The nanobody covers a surface of a DUF1579 domain-containing protein from Cytophagales that is built mostly of β-strands, with oily and aromatic side chains bordered by polar and charged ones.

Target sequence: MKNLLLICILLGSVSPANAQETSNPAIEKLAFLEGKWTGPAWISLGPNNSKTLTQKEDVQLMLNKNVLHVEGIGSENGKVLFHALGIISYNKQTEKYNFRAYRETGLSVDAYFIPKGEKWIEWGFDIGNGAKVKYNIRINEKGQWHEVGEFSPDGNKWYKNFEMTLDKTI

Starting nanobody: QVQLQESGGGLVQAGGSLRLSCAASGNILDLILLGWYRQAPGKEREFVAAIFLSGVTGYADSVKGRFTISRDNAKNTVYLQMNSLKPEDTAVYYCASILSDYWGQGTQVTVSS

The structures and binding effects here all come from computation, with no experimental measurement. Numbering runs sequentially along each chain rather than by an antibody scheme. Each step mutates the nanobody and is compared with the working design, the best so far.

Q: What does I32P do in CDR1?

A: Computed binding drops sharply. Binder Ile32 rests on target Leu45, and with proline the model finds no reliable complex. Proline shortens the side chain and constrains the backbone, and either could matter.

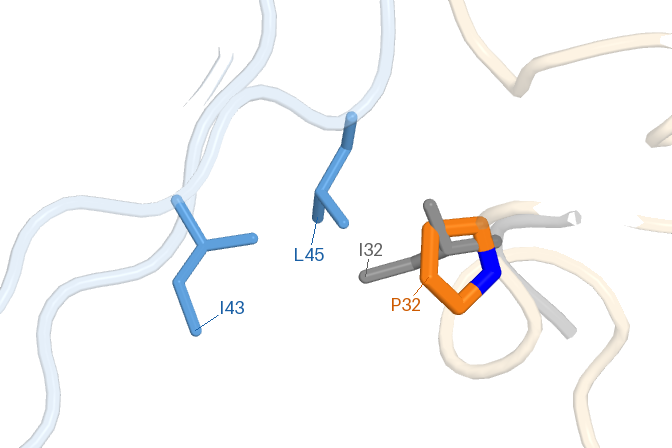
I32P laid onto the earlier pose near target Ile43 and Leu45, with the old side chain gray, the new orange and target residues blue. Throughout, dashed lines are the polar contacts of just the one model drawn; only those that persist from model to model count as bonds in the text.

Q: How does S54Q/S100L fare?

A: The calculation strongly disfavors it, giving no dependable pose. Binder Ser54 in CDR2 only grazes the target, while Ser100 in CDR3 lies against target Thr105 and hydrogen-bonds to it through the backbone. Both replacements are bulkier, so crowding at either site is possible.

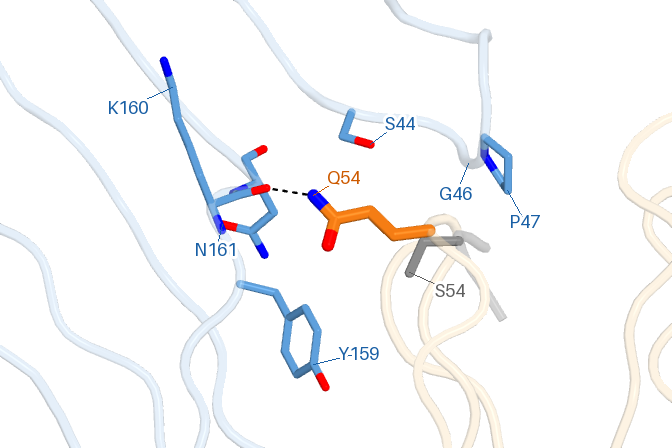
S54Q near target Ser44, Gly46, Pro47 and Asn161.

Q: What about two methionines, N27M/I98M?

A: Predicted binding is much weaker, and the placement becomes uncertain. Binder Asn27 in CDR1 hydrogen-bonds to the backbone of target Leu81, which methionine's side chain is ill suited to do. Ile98 in CDR3 has no lasting target contact, but may support its loop.

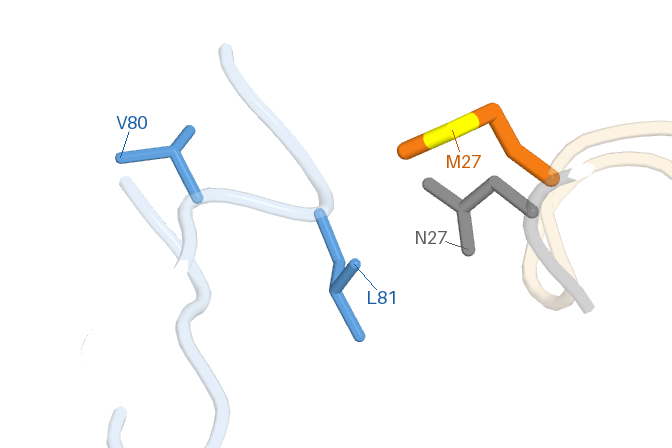
N27M beside target Val80 and Leu81.

Q: And N27L/F52Y?

A: This is far less likely to bind, by the model, which cannot dock it convincingly. Leucine removes binder Asn27's hydrogen-bonding amide, while tyrosine adds a hydroxyl where Phe52 in CDR2 meets target Phe151. Their effects cannot be separated.

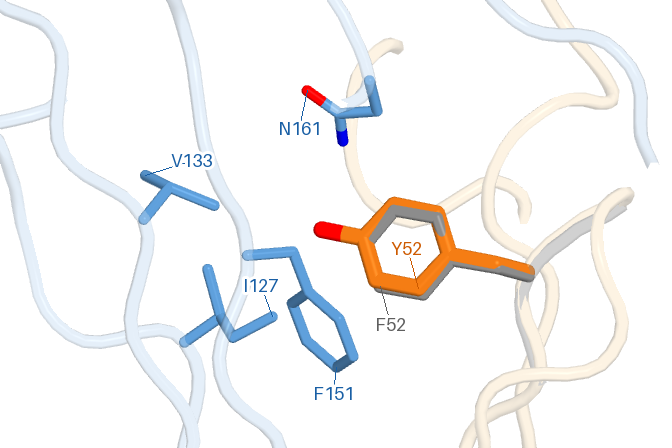
F52Y laid onto the earlier pose near target Ile127, Val133, Phe151 and Asn161.

Q: What follows from N27I/L29R in CDR1?

A: The pair is predicted to be highly deleterious, with no trustworthy pose. Besides losing Asn27, the binder gains a charge where its Leu29 nestles against target Leu53 and Leu81, plausibly a poor match.

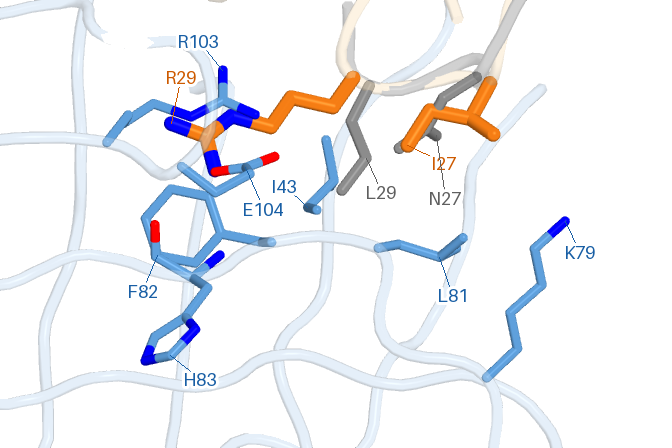
L29R/N27I laid onto the earlier pose near target Ile43, Leu81, Phe82 and Arg103.

Q: How is Y59N/L99E judged?

A: Computed binding falls steeply, and no clear pose emerges. Binder Tyr59 in CDR2 and Leu99 in CDR3 make backbone hydrogen bonds to target Asn129 and Arg103, respectively. Leu99 also covers target Phe125, where a carboxylate could be costly to bury. The starting sequence remains the working design.

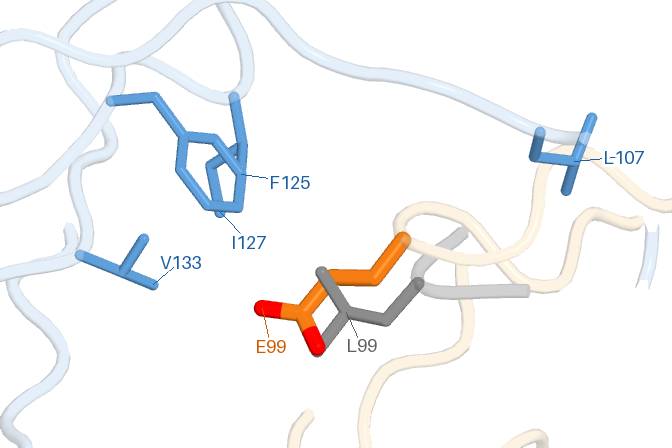
L99E among target Leu107, Phe125, Ile127 and Val133.

Q: What happens with F52W/V56I in CDR2?

A: It is predicted to bind much more tightly and becomes the working design. Binder Trp52 keeps target Phe151 and also reaches Pro153, while Ile56 retains valine's partners, target Phe151, Pro153 and Tyr159. Binder Leu33 now meets target Ile127. Fuller coverage of this hydrophobic patch may explain the pair's gain.

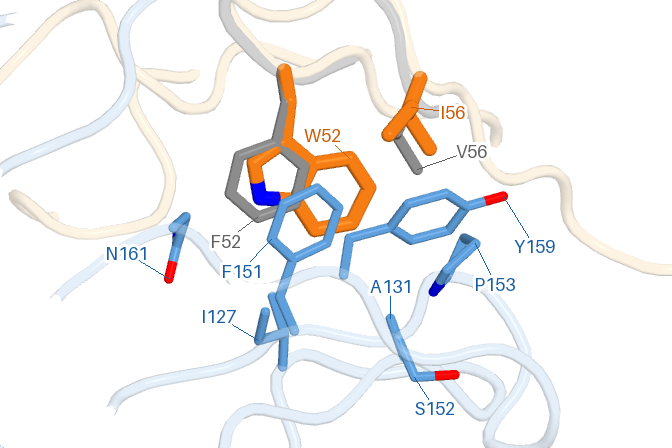
F52W/V56I near target Ile127, Phe151, Pro153 and Tyr159.

Q: Where does I56V/T57A lead?

A: To a large loss of computed binding. Binder position 56 leaves the aromatic patch, and Ala57 lacks threonine's light touch on target Pro153. Binder Trp52 also loses that proline, and Leu33 loses target Ile127, suggesting that CDR2 is seated differently.

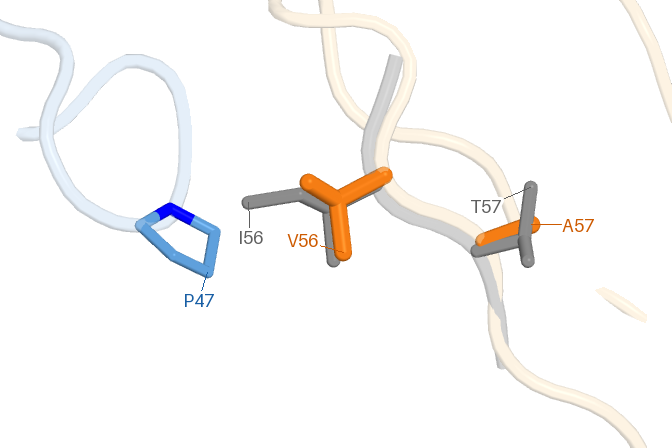
I56V/T57A near target Pro47, with the old binder laid onto the new pose.

Q: What does D101N do in CDR3?

A: The calculation disfavors it heavily. Binder Asp101 lies against target Leu107, whereas Asn101 meets Ile127 in a shifted pose. Binder Leu33 and Leu99 move onto target Phe151, but Ile56 leaves it, and Leu99 loses its backbone bond to target Arg103.

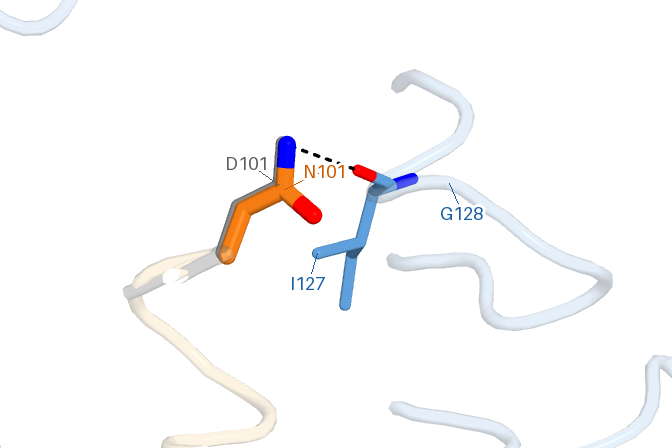
D101N near target Ile127 and Gly128, with the old binder laid onto the new pose.

Q: And L53A in CDR2?

A: Computed binding goes up, and Ala53 joins the working design. Alanine still touches target Leu45, as leucine did, while binder Asn27 stops packing against target Leu81. A small side chain may sit more comfortably here, though the contacts show no clear cause.

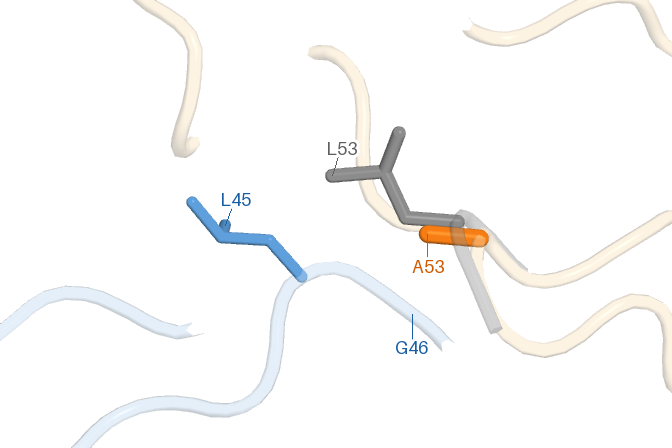
L53A beside target Leu45 and Gly46.

Q: How does D101N fare on this background?

A: It is predicted to bind more weakly. Binder Asn101 stays on target Leu107, but Trp52 loses target Ala131. Asp101 has no salt bridge with the target, so the apparent value of its charge is unexplained.

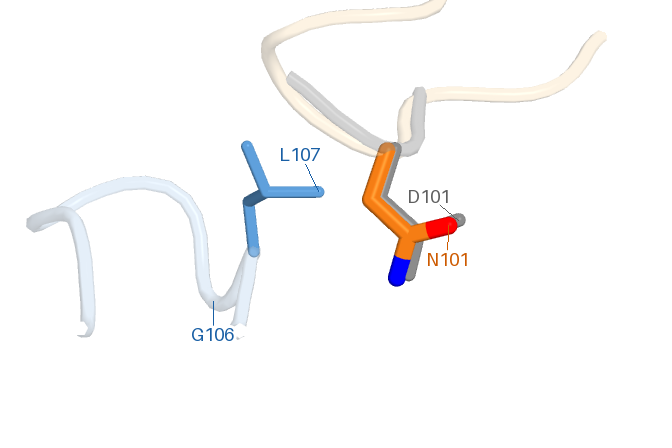
D101N beside target Gly106 and Leu107.

Q: What about I32V in CDR1?

A: The model finds it less likely to bind. Binder Ile32 presses on target Leu45, whereas valine, one carbon smaller, only skims Ser44 and Leu45. Reach seems to matter here, which also fits the proline result.

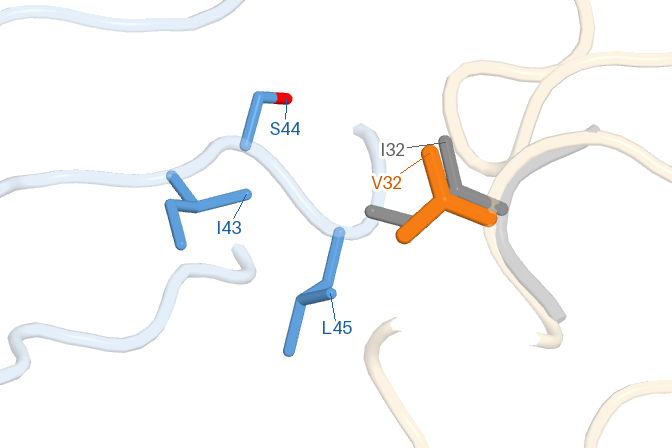
I32V near target Ile43, Ser44 and Leu45.

Q: What comes of L29F/S100H?

A: Predicted binding is far weaker. Binder Phe29 keeps leucine's current partners, target Ile43 and Leu81, and adds target Leu53 and Phe82. His100 trades serine's hold on target Thr105 for a hydrogen bond to Arg103. But binder Ile32, Trp52 and Tyr102 lose target Leu45, Ala131 and Thr105, respectively, so local gains may come at the expense of overall fit.

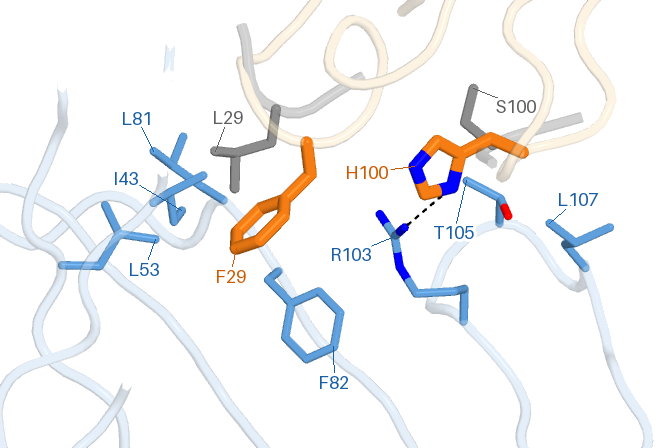
L29F/S100H near target Ile43, Leu81, Phe82, Arg103 and Thr105.

Q: And L29E alone?

A: It is strongly disfavored by the calculation, and no credible complex forms. A carboxylate replaces the binder leucine that lies against target Ile43 and Leu81. This site probably dislikes charge, consistent with the earlier arginine variant.

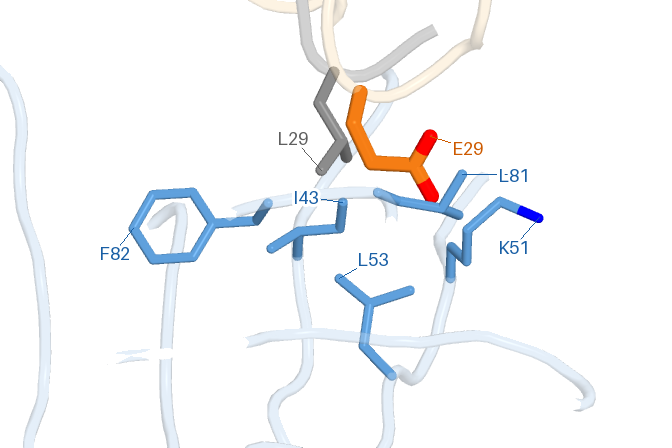
L29E near target Ile43, Lys51, Leu53, Leu81 and Phe82.

Q: What does S54Y/Y59F do in CDR2?

A: Computed binding goes down. Unlike serine, binder Tyr54 lies across target Ser44, Leu45, Gly46 and Phe151, hydrogen-bonding to Asn161 and the Ser44 backbone. However, Phe59 lacks tyrosine's backbone bond to target Asn129. Binder Ala53 leaves target Leu45, and Trp52 exchanges target Ala131 and Pro153 for Ile127. These losses may outweigh the additions.

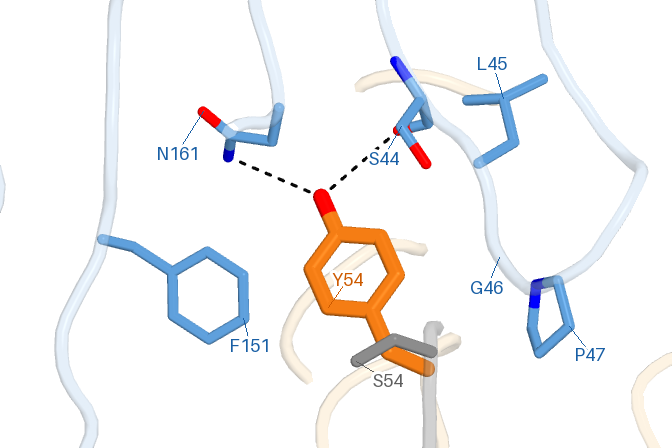
S54Y near target Ser44, Leu45, Gly46, Phe151 and Asn161.

Q: What about I56V by itself?

A: It is predicted to be neutral, and Ile56 stays. Both binder side chains contact target Phe151, Pro153 and Tyr159. This points toward F52W in the earlier gain and T57A in the earlier loss, although the background has since changed.

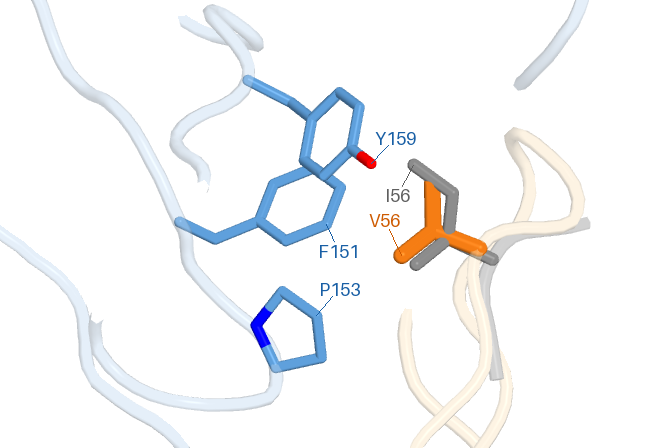
I56V beside target Phe151, Pro153 and Tyr159.

Q: How does A53L/Y102E turn out?

A: It is much less likely to bind, by the model. Binder Leu53 still meets target Leu45, and Asn27 regains target Leu81, but this undoes a favored mutation. In CDR3, Glu102 scarcely reaches target Thr105, which tyrosine covered, and Leu99 loses target Phe125. Both mutations may contribute.

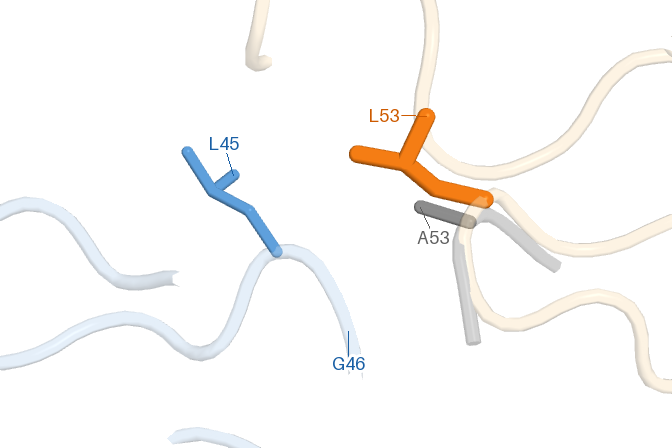
A53L beside target Leu45 and Gly46.

Q: What happens with W52L/I56V?

A: The pair is predicted to be beneficial and is carried forward. In a shifted pose, binder Leu52 keeps target Phe151 and exchanges Ala131 and Pro153 for Asn161, while Val56 holds target Phe151 and Tyr159. Binder Asn27 hydrogen-bonds to target Glu104, Ile28 gains target Ile43, and Leu29 moves from target Ile43 and Leu81 to Phe82. Binder Asp30 no longer sits near the like charge of target Glu104. Since I56V alone is neutral, Leu52 probably drives this reseating.

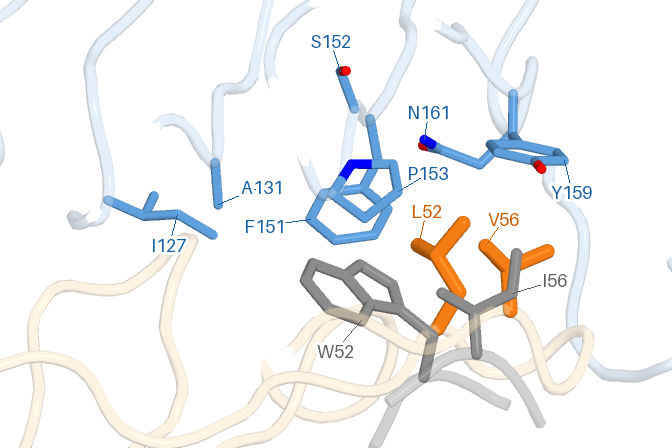
W52L/I56V near target Phe151, Pro153, Tyr159 and Asn161.

The best design overall is thus F52L/L53A relative to the start, with position 56 back at valine. Its interface is modelled with confidence, and it is predicted to bind far more tightly than the starting nanobody.

Final sequence: QVQLQESGGGLVQAGGSLRLSCAASGNILDLILLGWYRQAPGKEREFVAAILASGVTGYADSVKGRFTISRDNAKNTVYLQMNSLKPEDTAVYYCASILSDYWGQGTQVTVSS

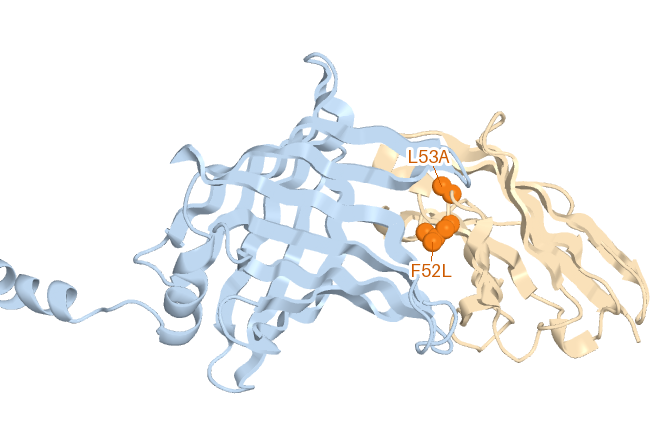
The final complex, with the target pale blue, the binder pale orange and side chains that differ from the start as orange spheres.

The predictions favor hydrophobic coverage of two target regions. Around target Phe151 and Tyr159, the binder wants a nonpolar residue at 52, where leucine does best, and valine or isoleucine at 56, with Leu33 and Ala50 alongside. Around target Ile43, Leu45 and Phe82, it uses Ile28, Leu29, a full-length Ile32 and a small Ala53. Binder Tyr37, Phe47 and Ile98 also cover target Ile127, and Leu99 covers target Val133.

At the polar border, the favored design pairs binder Asn27 with target Glu104, and binder Asp30 and Ser100 with target Arg103, through a salt bridge and a hydrogen bond. The calculations argue against charge at binder position 29, proline or valine at 32, and asparagine in place of Asp101. More tentatively, since these were changed only in pairs, they favor keeping binder Asn27, Ser54, Thr57, Tyr59, Leu99, Ser100 and Tyr102, and avoiding added bulk that costs contacts elsewhere.